Researcher: The target is L-fuculose phosphate aldolase from Methanothermobacter: MNPIREVVDVSLHIYRTGLVSGIGGNVSARMGDRVFITPTMVPLGEVSLRNVVVVDLNGRVIRGGRPSSELGLHLEVYRARPDVGGIVHTHSPHARAFSIAGVQIEKMEGFMGLGRGYIPMVPYHPPGSRELAAECGRVMVDEDAAILENHGVVCAGEGLRDALLLAEFIEESARTQFIAETLKSMKK

The starting design is an 85-residue minibinder: SSLSSEEQFEAQSEYLEQQIRNLRAQIAEQKAILNQGQRDRRAAGRGHGKENMSKEERQHLAVLRSLRLQLGDYLERLRDLEAAQ

In silico complex, binder last:
Amino acid sequence: MNPIREVVDVSLHIYRTGLVSGIGGNVSARMGDRVFITPTMVPLGEVSLRNVVVVDLNGRVIRGGRPSSELGLHLEVYRARPDVGGIVHTHSPHARAFSIAGVQIEKMEGFMGLGRGYIPMVPYHPPGSRELAAECGRVMVDEDAAILENHGVVCAGEGLRDALLLAEFIEESARTQFIAETLKSMKK
Amino acid sequence: SSLSSEEQFEAQSEYLEQQIRNLRAQIAEQKAILNQGQRDRRAAGRGHGKENMSKEERQHLAVLRSLRLQLGDYLERLRDLEAAQ
């Protein structure tokens, strides 16, 4: 498996399908003690084989330019979860709306669903902050996804494709939940 | 008579892959149990955060954490085996 190509392919997919916009979002894959992460200030639609950054588990750049400003968040999750090989951070519209409103997103049964529950919410911390990274690491010890208050979504998977599919499922779940609650309110 | 290096690789690879499949299934089961517990707590009005978990739920969480550590170890062992080929 080529982790650089995987990061590129997933980044382009996320951008193309509207899970991010502008320079929002970031994607990483791990292979051993190396992390392959998207660069800072580059739209995910412009991520390429040439601009993926390689760092070690301590955040030292091995190859490439400047990594995502959220690198710390990815590293804390990898440290907490030796089984995780991929992380996706999105700003998808419906999930983000729930993060702003402070309303829990239900884990809908079906694709990627392993029962019912709620996606945990991490209290607001500035993007790129050490506090946000630490909280995500703590939450993700026991969870594969977190909603970041007033921010977006972080998803982890054994592989990067698993993390991507979870991010898509969460956005679908948030959209479905919003529509269903709207329809219920219209019946009054 | 000993196994060829290719036969040894295939046998060890099959073993590791079977262990990985078993761990994935057990992890999925524990996640489903914990997700249902979270929903049940909310329905009962007890809150759905981790600090409100029952003793049984905390036991399932401990199992999940152990399974994830084991999965990480087997994935690394499979990668090391493949790199040595």
């Amino acid at each position: 498996m080529n982790p650089i190509r995987e990061v590129v392919d997933v980044s382009l997919h996320i951008y193309r399908t509207g899970l991010v916009s502008g320079i929002g979002g970031n994607v990483s894959a791990r292979m051993g003690d190396r992390v392959f992460i998207t660069p800072t200030m580059v739209p995910l639609g412009e991520v390429s084989l040439r601009n993926v950054v390689v760092v070690d588990l301590n955040g030292r750049v091995i190859r490439g330019g400047r990594p995502s400003s959220e690198l710390g968040l990815h590293l804390e999750v990898y440290r907490a979860r030796p089984d995780v090989g991929g992380i996706v951070h999105t700003h998808s519209p419906h999930a983000r709306a729930f993060s702003i409103a402070g309303v829990q997103i239900e884990k809908m049964e079906g694709f990627m669903g392993l029962g019912r529950g709620y996606i945990p919410m991490v209290p607001y911390h500035p993007p790129g902050s050490r506090e946000l990274a630490a909280e995500c690491g703590r939450v993700m010890v026991d969870e594969d996804a977190a909603i970041l208050e007033n921010h977006g979504v972080v998803c982890a998977g054994e592989g990067l494709r698993d993390a991507l599919l979870l991010a898509e499922f969460i956005e679908e779940s948030a959209r479905t939940q919003f529509i269903a609650e709207t329809l219920k309110s219209m019946k009054k | 008579s000993s196994l060829s290096s290719e036969e040894q690789f295939e046998a060890q690879s099959e073993y590791l892959e079977q262990q990985i499949r078993n761990l994935r299934a057990q992890i999925a089961e524990q996640k489903a149990i914990l997700n249902q517990g979270q929903r049940d707590r909310r329905a009962a009005g007890r809150g759905h955060g981790k600090e409100n978990m029952s003793k049984e739920e905390r036991q399932h969480l401990a199992v999940l954490r152990s399974l994830r550590l084991q999965l990480g170890d087997y994935l690394e062992r499979l990668r090391d085996l493949e790199a040595a080929q």

How does it sit on the target?

Modeller: Its two helices and their connecting loop lie mostly against target loops. From helix 1, Arg24 and Lys31 form salt bridges with the target's Glu158 and Asp144, while later residues follow the target loop from Leu114 to Tyr118. The binder's Lys50, in the connecting loop, and Arg65, in helix 2, pair with target Asp142. Helix 2 continues past the target's Pro82, Asp83 and Glu158. These structures and all the binding effects are model predictions, so experiments might show something different.

Researcher: What does N35F do in helix 1?

Modeller: It is predicted to destabilize the complex. Asn35 rests against the target's Arg116, whereas the phenylalanine candidate cannot be placed reliably. The ring may suit this loop less well than a small polar amide.

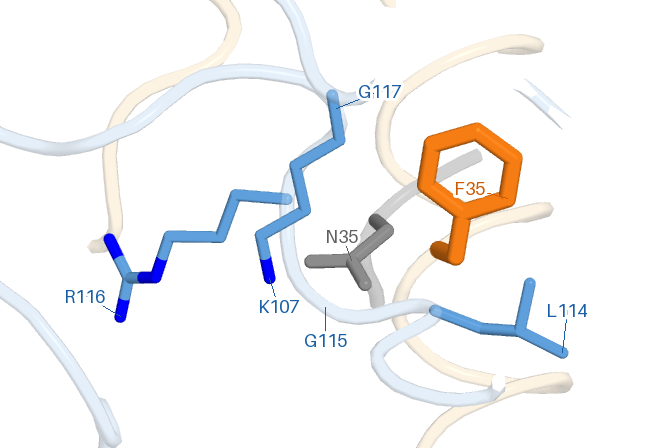
N35F, with the old side chain in gray, the new one in orange, and target Lys107 and Leu114 to Gly117 in blue. Here and below, any dashes link polar atoms that lie close in one sampled model; a bond that most other predictions lack is treated as absent in the text.

Researcher: And N35V?

Modeller: This candidate scores far below the starting design, which remains the incumbent. Its placement is also uncertain, so contacts offer no explanation. Valine lacks asparagine's hydrogen-bonding side chain and branches close to the backbone, and either could matter.

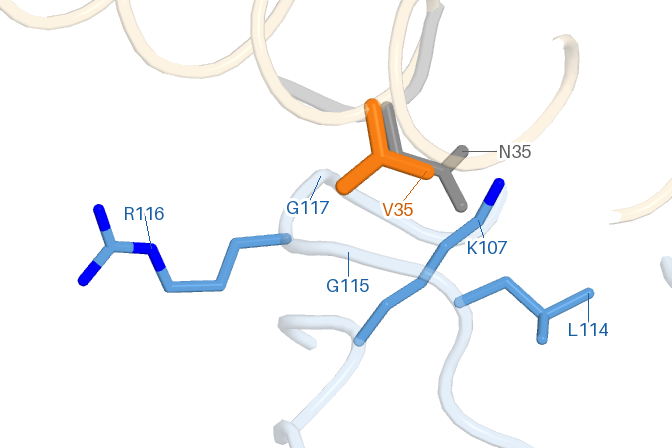
N35V overlaid on the earlier design's pose, near target Lys107 and Leu114 to Gly117.

Researcher: How about K50R in the connecting loop?

Modeller: It is expected to reduce affinity sharply. Lys50 makes a salt bridge with target Asp142, and no dependable arrangement emerges with arginine. Since the charge is unchanged, the size or shape of the charged group probably matters.

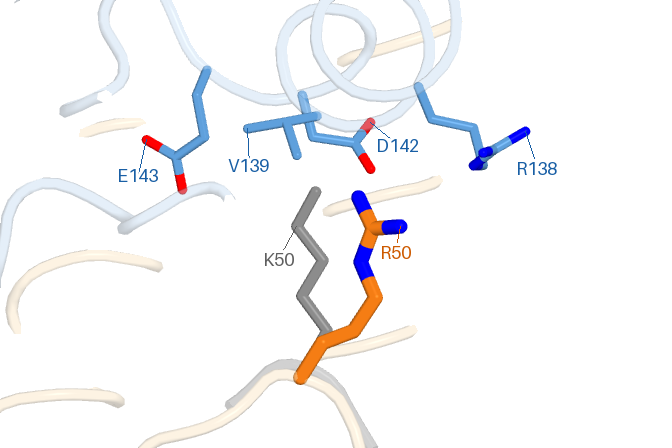
K50R superimposed on the earlier design's pose, with target Arg138, Val139, Asp142 and Glu143.

Researcher: What happens with Q38A in helix 1?

Modeller: It scores below the incumbent. Gln38 lies against target Tyr118 and hydrogen-bonds to its backbone, while alanine touches target Arg116 instead. The binder's Arg42 gains a salt bridge to target Glu106, apparently too little to compensate.

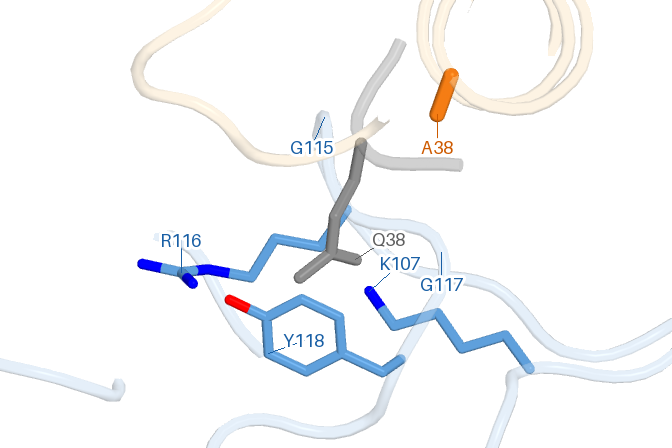
Q38A beside target Lys107 and Gly115 to Tyr118.

Researcher: And L75R, on helix 2?

Modeller: This mutation is predicted to stabilize the complex and is carried forward. Leu75 offers only a nonpolar surface to target Glu158. Arginine keeps that contact and adds a salt bridge and a hydrogen bond to the glutamate's backbone, a plausible source of the gain. Elsewhere, binder Asn35 gains a hydrogen bond to the backbone of target Leu114, and binder Arg39 meets target Gly117.

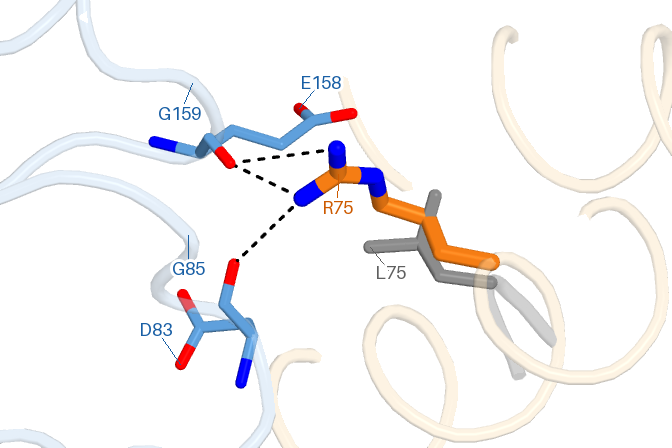
L75R with target Asp83, Gly85, Glu158 and Gly159.

Researcher: What does R42V do in helix 1?

Modeller: It is expected to enhance affinity, and it joins L75R in the incumbent. Valine stays against target Tyr118 but gives up arginine's hydrogen bond to it. Binder Asn35 also loses contact with target Lys107 and Gly117, and binder Arg39 loses its salt bridge to target Glu106. Those losses do not explain an improvement, though a compact nonpolar group may suit the tyrosine ring.

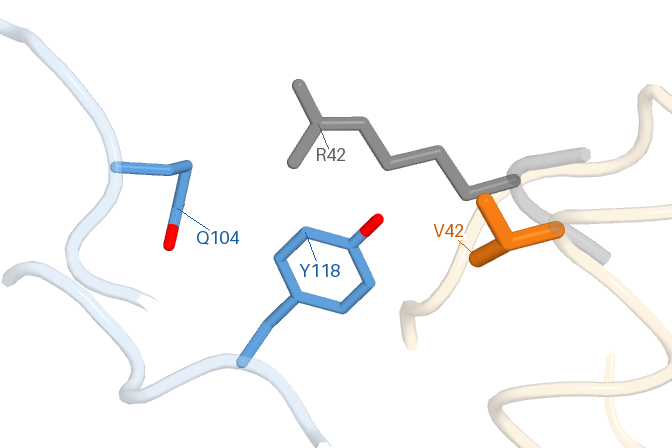
R42V next to target Gln104 and Tyr118.

Researcher: How does L61K fare in helix 2?

Modeller: It scores below the incumbent. Leu61 leans on target Asp142, and lysine preserves that contact while adding a salt bridge. Helix 1 also gains contacts with target Leu114 and Gly117, so the contacts do not account for the decline. Perhaps stripping water from the new charge costs more than pairing returns.

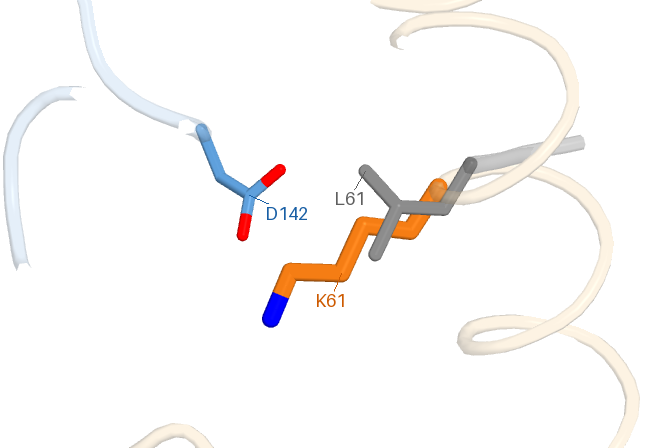
L61K and target Asp142.

Researcher: Back on helix 1, what about N35D?

Modeller: Aspartate is expected to reduce affinity. In the incumbent, Asn35 touches target Leu114 and hydrogen-bonds to its backbone. Asp35 trades this for a salt bridge with target Lys107 and contact with Gly115. Like phenylalanine and valine, it lacks a side-chain hydrogen-bond donor, which suggests that the amide matters.

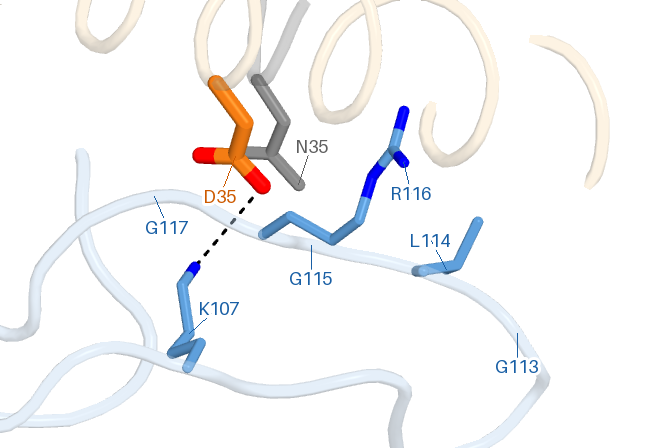
N35D among target Lys107 and Gly113 to Gly117.

Researcher: And L61E?

Modeller: It is predicted to destabilize the complex. Glutamate still touches target Asp142, but brings a like charge close to it. Binder Arg68 also loses a salt bridge to target Asp83, although other contacts form elsewhere. Repulsion may contribute, but since lysine also loses, this position seems to prefer an uncharged side chain.

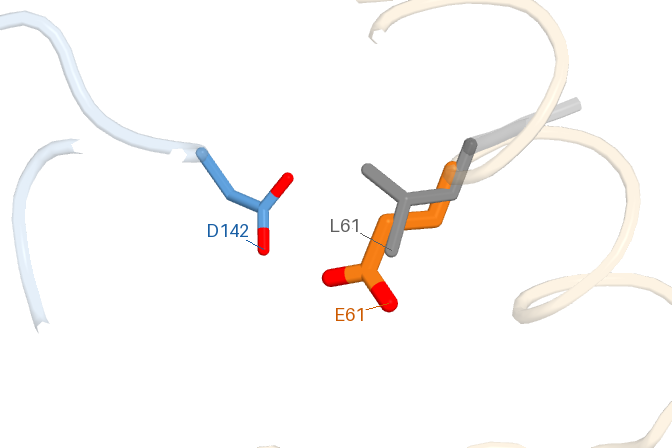
L61E beside target Asp142.

Researcher: What comes of Q38E?

Modeller: That candidate scores below the incumbent. Glutamate pairs with target Lys107 and touches Gly117, leaving behind glutamine's packing and backbone hydrogen bond at target Tyr118. Alanine loses the same interactions, so they are probably worth keeping.

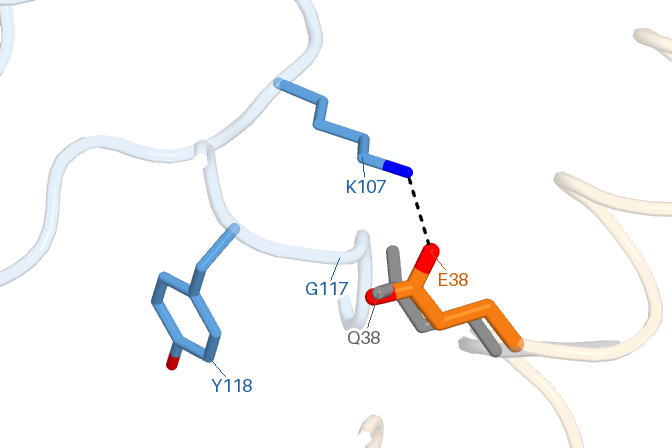
Q38E with target Lys107, Gly117 and Tyr118.

Researcher: How about K31W in helix 1?

Modeller: Tryptophan is predicted to destabilize the complex severely. Lys31 pairs with target Asp144, which a bulky neutral ring cannot do. Losing that salt bridge is a likely cause, though the new structure is too uncertain to interpret.

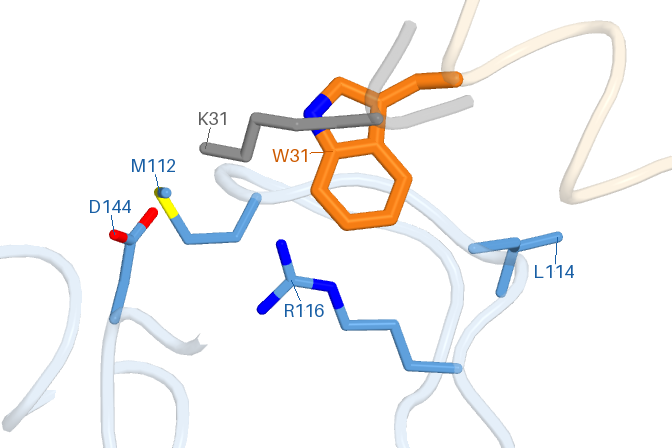
K31W near target Met112, Leu114, Arg116 and Asp144.

Researcher: What does H48S do in the connecting loop?

Modeller: It scores about level with the incumbent and is not adopted. His48 sits against target Tyr118 in this background. Serine retains that contact and adds a hydrogen bond to target Gln104, with no evident benefit.

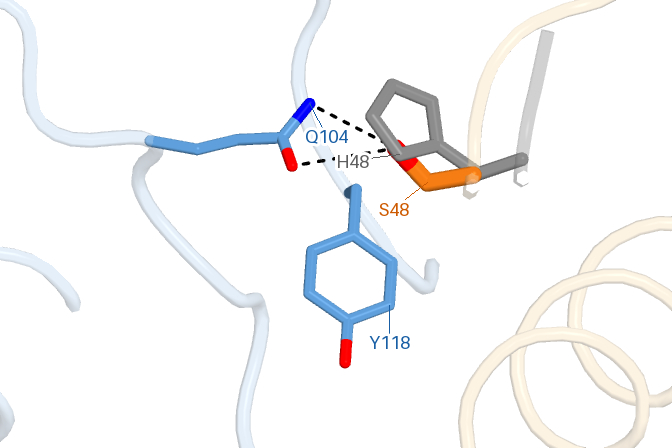
H48S with target Gln104 and Tyr118.

Researcher: And R68E in helix 2?

Modeller: The charge reversal is expected to reduce affinity greatly. Although Arg68 lies against the target's positive Arg81, it forms salt bridges with target Asp83 and Asp144. The glutamate candidate has no trustworthy placement, but it would presumably be repelled by those aspartates.

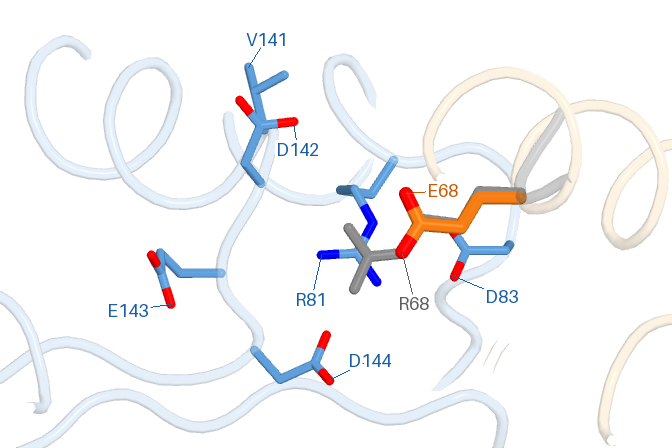
R68E laid over the earlier design's pose, with target Arg81, Asp83 and Val141 to Asp144.

Researcher: What about the neighboring mutation, L69H?

Modeller: Predicted affinity is essentially unchanged, so leucine stays. Either side chain rests on target Pro82, suggesting that this contact tolerates some variation.

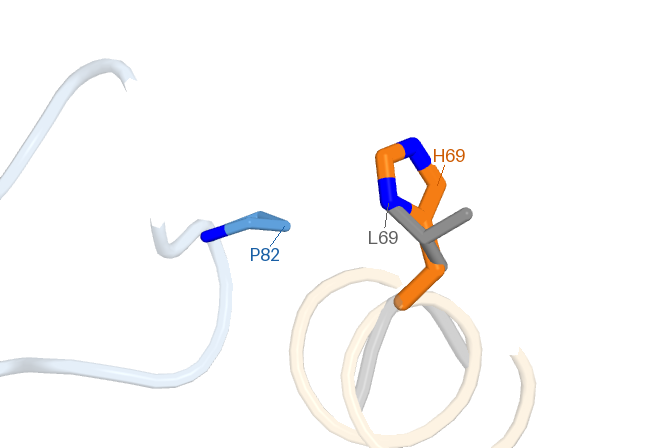
L69H against target Pro82.

Researcher: How does H48L compare?

Modeller: It scores above the incumbent and is kept. Leucine contacts target Tyr118 as histidine does, while the binder's Lys31 and Ala32 settle against target Leu114. Given that serine makes no difference, a more hydrophobic partner for the ring may be what helps, possibly along with the seating of helix 1.

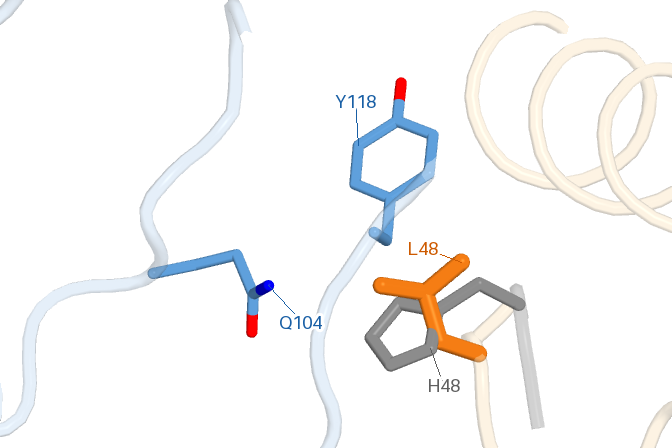
H48L alongside target Gln104 and Tyr118.

Researcher: Which candidate is best overall?

Modeller: The one combining R42V, H48L and L75R, which scores far above the start and has a confidently predicted interface: SSLSSEEQFEAQSEYLEQQIRNLRAQIAEQKAILNQGQRDRVAAGRGLGKENMSKEERQHLAVLRSLRLQLGDYRERLRDLEAAQ

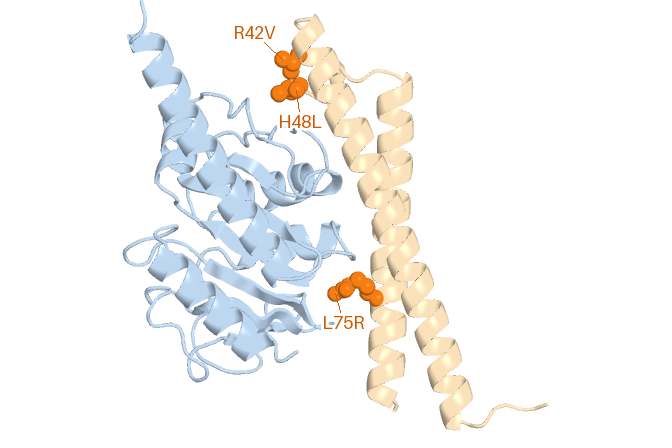
The whole final complex, with the target pale blue, the binder pale orange, and the side chains changed by R42V, H48L and L75R as orange spheres.

Researcher: What does this target want from a binder?

Modeller: The predictions favor positive side chains facing its acidic residues: binder Lys31 and Arg68 at Asp144, Lys50 at Asp142, and Arg75 at Glu158. The binder's Arg24 and Arg65 fit that pattern, though neither is varied here. They also favor the binder amides Asn35 and Gln38 for bonding to the target backbone at Leu114 and Tyr118, and nonpolar binder residues Val42 and Leu48 against that tyrosine.

On the binder, they argue against either charge in place of Leu61, acids at 35, 38 or 68, hydrophobic replacements at 31 or 35, alanine at 38, and even arginine for Lys50. An added salt bridge alone is not enough: the one favored at 75 preserves the existing contact, while those at 35 and 38 displace backbone hydrogen bonds and are expected to reduce affinity.